The target is a YhcH/YjgK/YiaL family protein from Escherichia coli.

Target sequence: MFTSKLNEINKFKFIDRDLLAIIDFSRKLIINCQDTGKYDINEDAFIIIADDYTDAPDKKKWEVHEQYIDIQILLSGREYIGFTNSSMVVEENYLNEKDIAFGSIQSNENILLLEPGELAIFYPGEPHRPLCSKGKRELVKKAIVKVHKRVLDK

Starting nanobody, numbered sequentially along the chain: QVQLVESGGGLVQAGDSLRVSCAGSGFSLNLNARGWFRQAPGKEREFVASISYDGSTYYADSVRGRFTISRDNAESMMYLQMNSLKPEDTAVYYCAASKRLIIVRLRRSNVAYWGQGTQVTVSS

All structures and outcomes here are computed predictions, and none has been confirmed by experiment.

The first mutant combines Y53W in the binder's CDR2 with R100G in CDR3. Neither old residue has known contacts, because the starting design cannot be placed reliably on the target. The pair ranks lower. Its position is just as uncertain, so contacts explain nothing and neither change can be singled out.

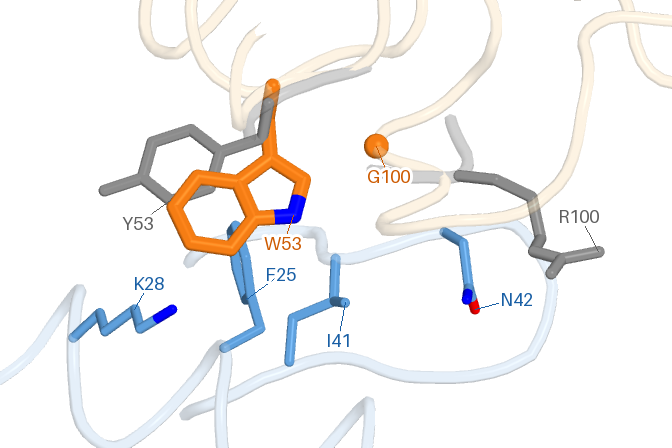
Y53W and R100G near target F25, K28, I41 and N42, with the old binder laid onto the new pose, old side chains in gray, new ones in orange and target residues in blue. In every panel, a dashed line is a polar contact in that particular model; the text counts only contacts that most of the models share.

K99R, again made on the starting design, replaces a CDR3 lysine whose partners are unknown. The modelled interaction gets stronger, and this mutant becomes the incumbent, the design to beat. The binder now has a defined position, with R99 forming a salt bridge to target E43. Both residues are positive, so arginine's advantage probably lies in its reach and its broad, hydrogen-bonding tip.

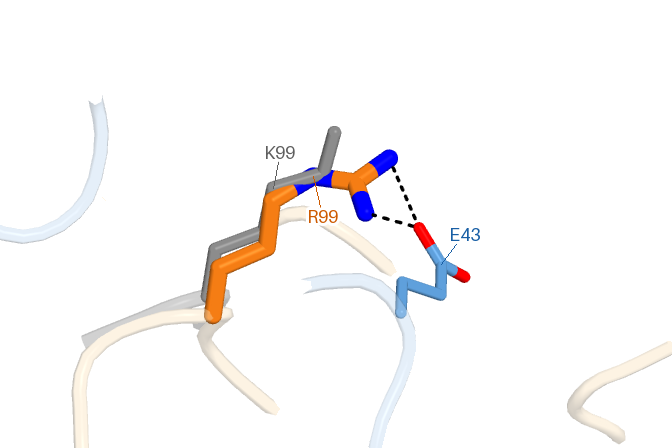
K99R beside target E43.

In CDR1, F27Y adds a hydroxyl to a ring that lies against target D40, I41 and N42. The ranking is essentially unchanged, and F27 stays. The tyrosine rests on N42 and E43 instead, apparently trading one set of contacts for another of similar worth.

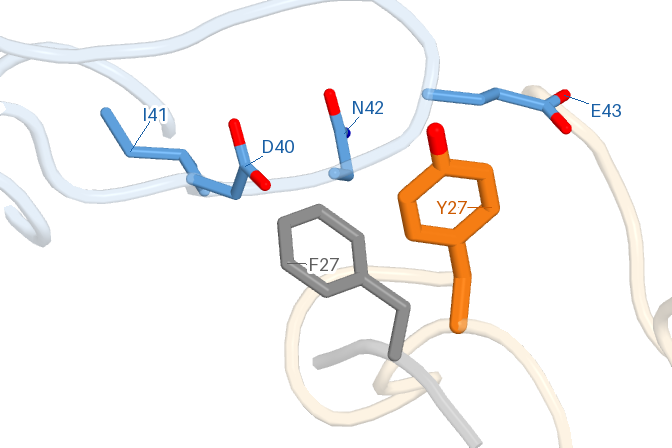
F27Y with target D40, I41, N42 and E43.

R100L removes a CDR3 arginine that makes a salt bridge to target D18 and leans on K154, despite their shared positive charge. This mutant is predicted to bind far more weakly. It has no dependable placement on the target. Leucine cannot pair with D18, and losing that partner plausibly costs more than escaping K154's charge saves.

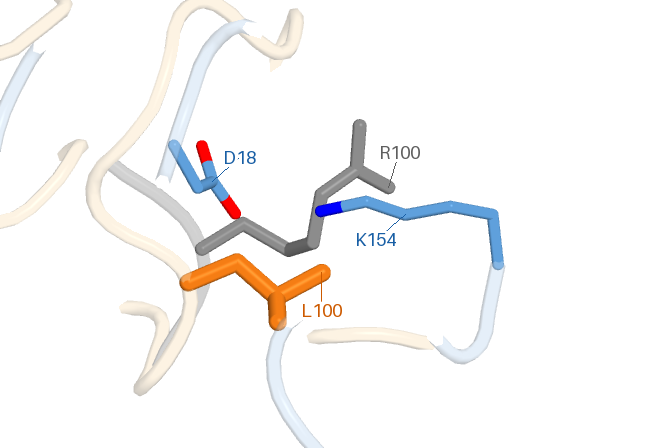
R100L laid onto the earlier design's pose, with target D18 and K154.

Next come F27T and Y113H together. The binder's F27 contacts target D40, I41 and N42, while Y113 in CDR3 hydrogen-bonds to E43. The mutant ranks higher, and both changes are carried forward.

T27 sits against N42 and E43, and H113 keeps the hydrogen bond while also fitting against E43. Elsewhere, the binder's framework residue V2 meets E43, its L31 gains target I22 and loses N42, and its R99 comes near the positive target R150. Smaller side chains may let the binder settle closer around E43, though the credit cannot be divided between them.

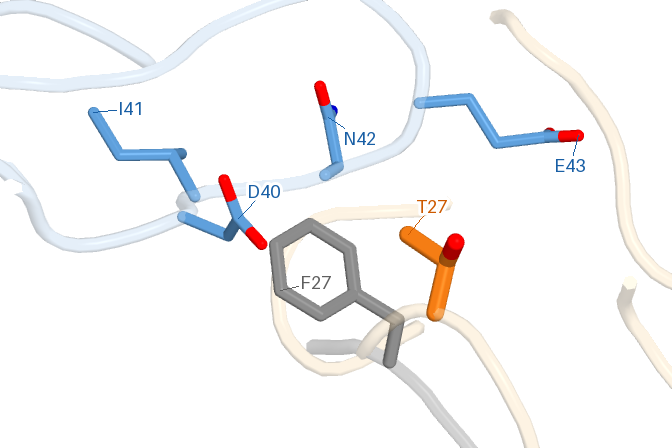
F27T with target D40, I41, N42 and E43.

R99K restores the original lysine where the binder's arginine now forms salt bridges to both E43 and D44, close to target R150. The modelled interaction gets much weaker, and the binder's position becomes uncertain again. Together with the earlier forward change, this suggests that positive charge alone is insufficient. Arginine's wide guanidinium group seems better able to span the neighboring acids.

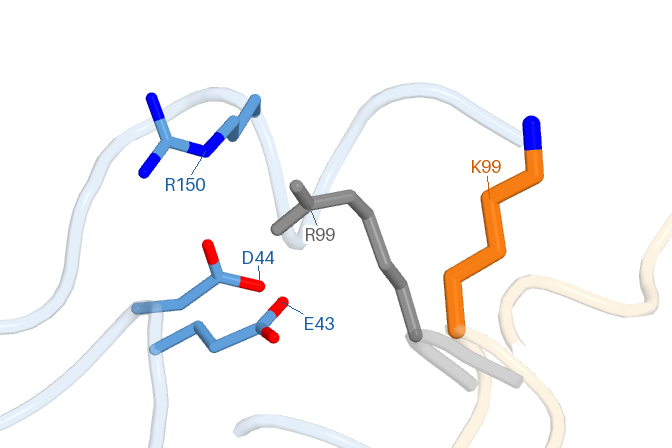
R99K with target E43, D44 and R150.

L31Y puts an aromatic ring in place of a CDR1 leucine that nestles against target I22, F25 and I41. The mutant ranks far lower. No trustworthy complex emerges, but a likely reason is that tyrosine is too bulky for this hydrophobic patch.

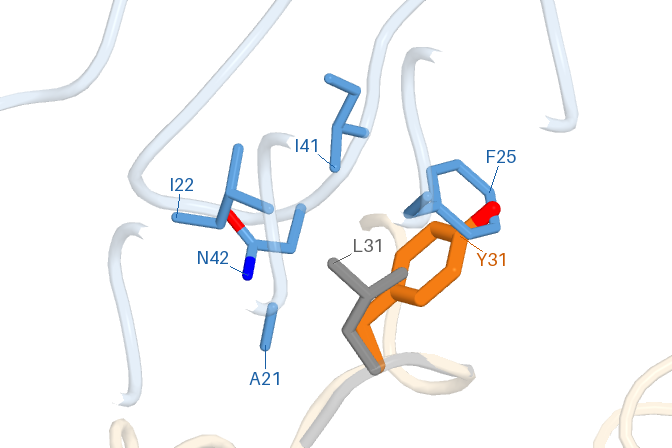
L31Y laid onto the earlier design's pose, with target A21, I22, F25, I41 and N42.

L31Q swaps the same leucine, with its contacts to I22, F25 and I41, for a polar residue nearer its size. Predicted binding is much weaker here too. The binder again lacks a clear placement. Glutamine's amide would find few hydrogen-bond partners among these oily side chains, so polarity probably matters as well as size.

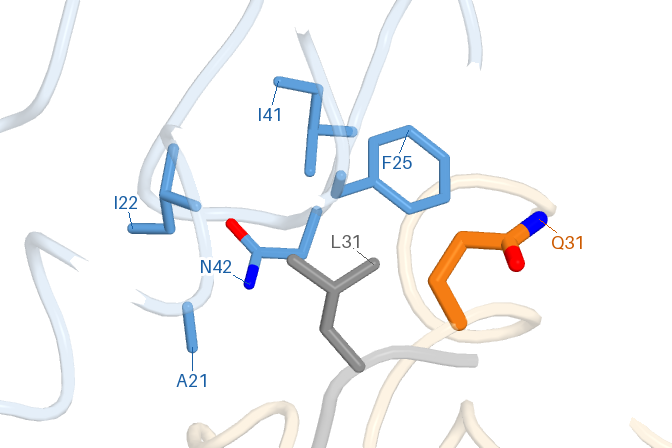
L31Q with target A21, I22, F25, I41 and N42.

T27S trims a methyl group from the binder threonine that touches target N42 and E43. The modelled interaction holds about steady, and the incumbent keeps T27. Serine only grazes N42. Since tyrosine for phenylalanine also made little difference, this position appears to bear little of the load.

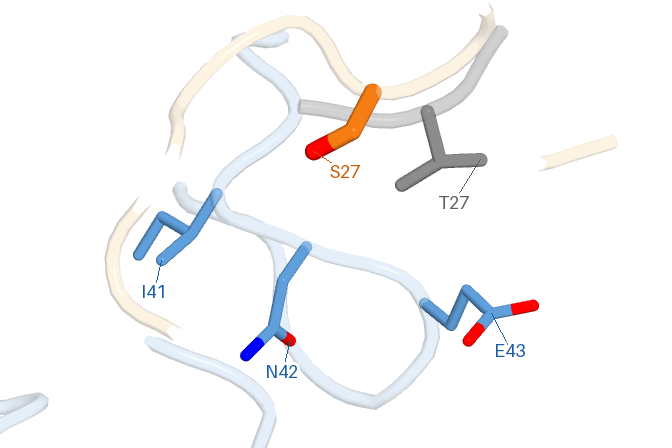
T27S with target I41, N42 and E43.

Back in CDR3, L101H changes a leucine that lies along target D18, A21 and I22 and hydrogen-bonds to D18 through its backbone. The result ranks far below the incumbent. The model cannot dock it convincingly. Histidine has the same backbone, so the trouble is probably its flat, polar ring against the nonpolar A21 and I22.

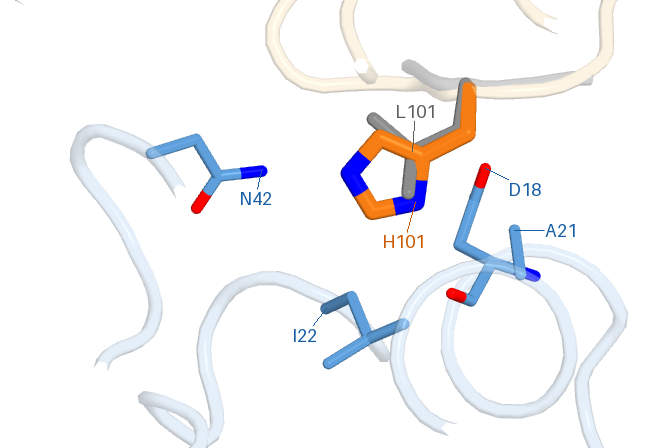
L101H with target D18, A21, I22 and N42.

The next mutant pairs S28A in CDR1 with Y53E in CDR2. The binder's S28 only brushes target I41 and N42, whereas Y53 covers A21 and F25 and hydrogen-bonds to D24. Together the changes are predicted to weaken binding.

A28 rests on N42, but E53 makes only faint contact with A21. The binder's L31 also loses target I22, and its L101 loses A21 and I22. Replacing a ring with a negative charge near D24 is a plausible cause, although this mutant does not isolate it.

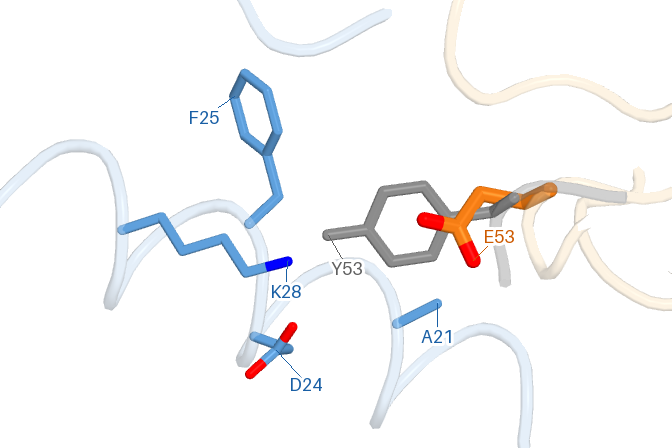
Y53E with target A21, D24, F25 and K28.

L31I rearranges the branching of the binder leucine that contacts target I22, F25 and I41. This mutant is predicted to bind much more tightly and becomes the incumbent. I31 keeps F25 and I41, and touches N42 in place of I22.

That small exchange does not by itself explain so large a gain. Unlike tyrosine and glutamine, isoleucine preserves leucine's size and hydrophobicity, and branching closer to the backbone may fit the patch better or steady the loop.

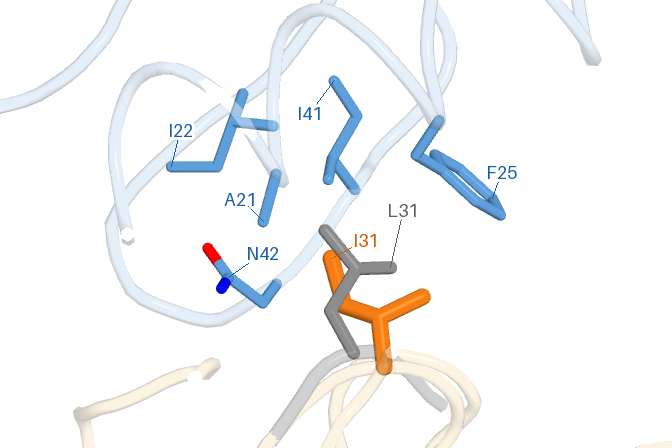
L31I with target A21, I22, F25, I41 and N42.

One position along, N32R replaces a CDR1 asparagine that sits against target N42 and hydrogen-bonds to it. The modelled interaction weakens sharply. The binder is left without a credible position. A long, charged arginine probably cannot reproduce the short amide's close fit, even with the acidic E43 nearby.

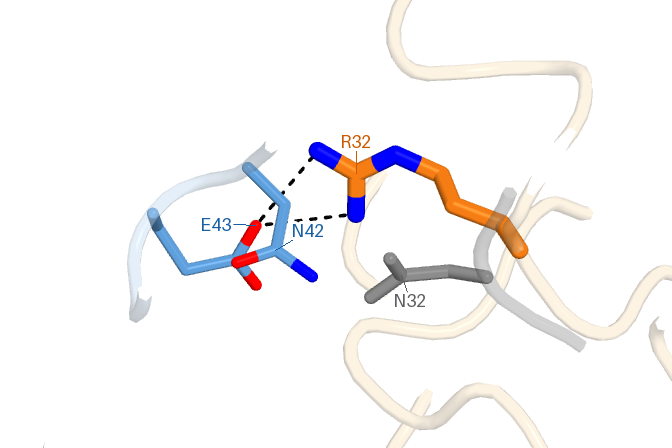
N32R with target N42 and E43.

Y53N alters the CDR2 tyrosine alone. In the incumbent it lies over target A21, D24 and F25, with hydrogen bonds to D24 and the backbone of F25. The mutant ranks lower. N53 scarcely reaches A21, and the binder's N32 loses its snug contact with target N42.

Asparagine is neutral, so repulsion is not needed to explain a loss here. Tyrosine seems to supply both a broad surface and a well-placed hydroxyl, a combination that glutamate and tryptophan also lack.

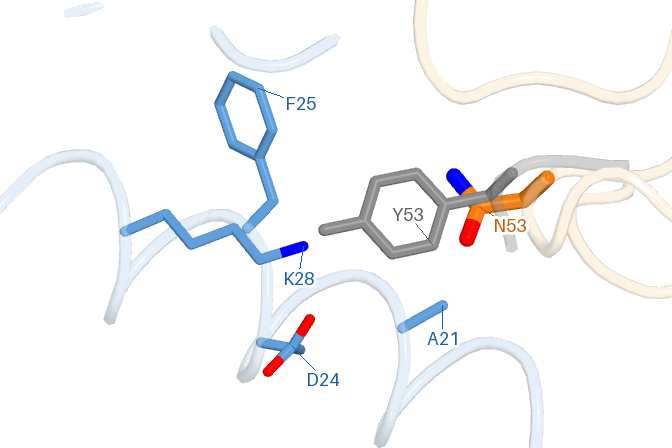
Y53N with target A21, D24, F25 and K28.

R100E reverses the charge of the binder arginine, which now rests against target D18 and the like-charged K154, though without its earlier salt bridge. Binding is predicted to be far weaker. No reliable arrangement is found for the complex. Glutamate might have suited K154, but repulsion from D18 and other nearby acids likely dominates.

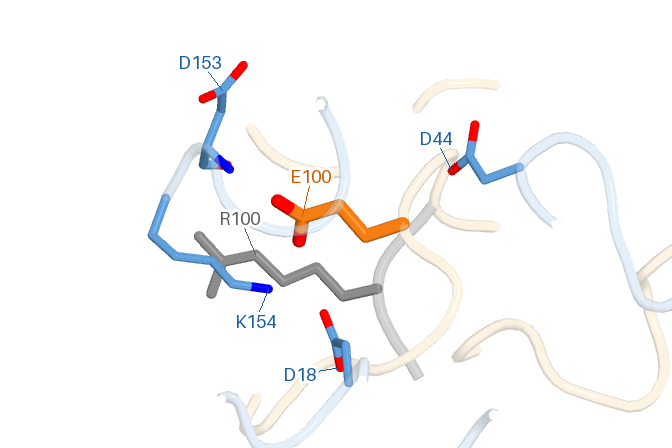
R100E laid onto the earlier design's pose, with target D18, D44, D153 and K154.

R100S puts a small polar residue in place of that same arginine beside D18 and K154. It ranks below the incumbent, so R100 stays. The binder remains docked, with serine just skimming D18. Serine may be tolerated better than leucine or glutamate because it brings neither oily bulk nor negative charge to this acidic spot, yet it lacks arginine's reach and positive charge.

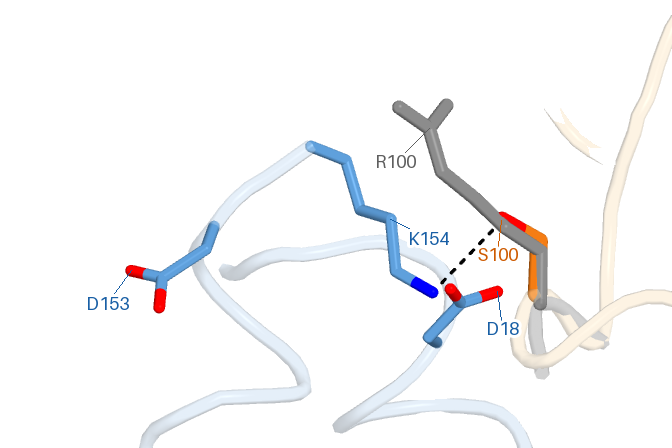
R100S with target D18, D153 and K154.

The best design overall is the L31I mutant, which also carries F27T, K99R and Y113H. It ranks far above the starting nanobody, and its interface is predicted with confidence.

Final sequence: QVQLVESGGGLVQAGDSLRVSCAGSGTSLNINARGWFRQAPGKEREFVASISYDGSTYYADSVRGRFTISRDNAESMMYLQMNSLKPEDTAVYYCAASRRLIIVRLRRSNVAHWGQGTQVTVSS

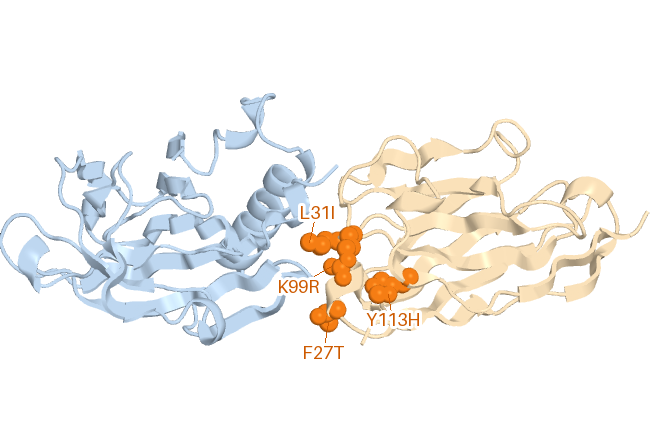
The whole final complex, with the target in pale blue, the binder in pale orange and the side chains that differ from the start as orange spheres.

Against this target, the predictions favor a binder that covers a hydrophobic patch and pairs with the acids around it. On the patch, they favor medium-sized aliphatic side chains: isoleucine at binder position 31 against target F25 and I41, and leucine at 101 against A21 and I22. The binder's I102, never varied, adds contact with target R17 and A21, and the backbones of both 101 and 102 hydrogen-bond to D18. Tyrosine is preferred at 53, where it lies over A21 and F25 and hydrogen-bonds to D24.

At the polar edges, the predictions favor arginine at binder position 99 for target E43 and D44, and arginine at 100 beside D18, even with R150 and K154 close by. A compact asparagine at 32 suits target N42. Histidine at 113 hydrogen-bonds to E43, although its benefit is seen only together with F27T, and position 27 itself looks tolerant.

The modelled results argue against bulky or polar side chains at binder positions 31 and 101, arginine at 32, short polar replacements at 53, lysine at 99, and giving up the arginine at 100, especially for leucine or glutamate.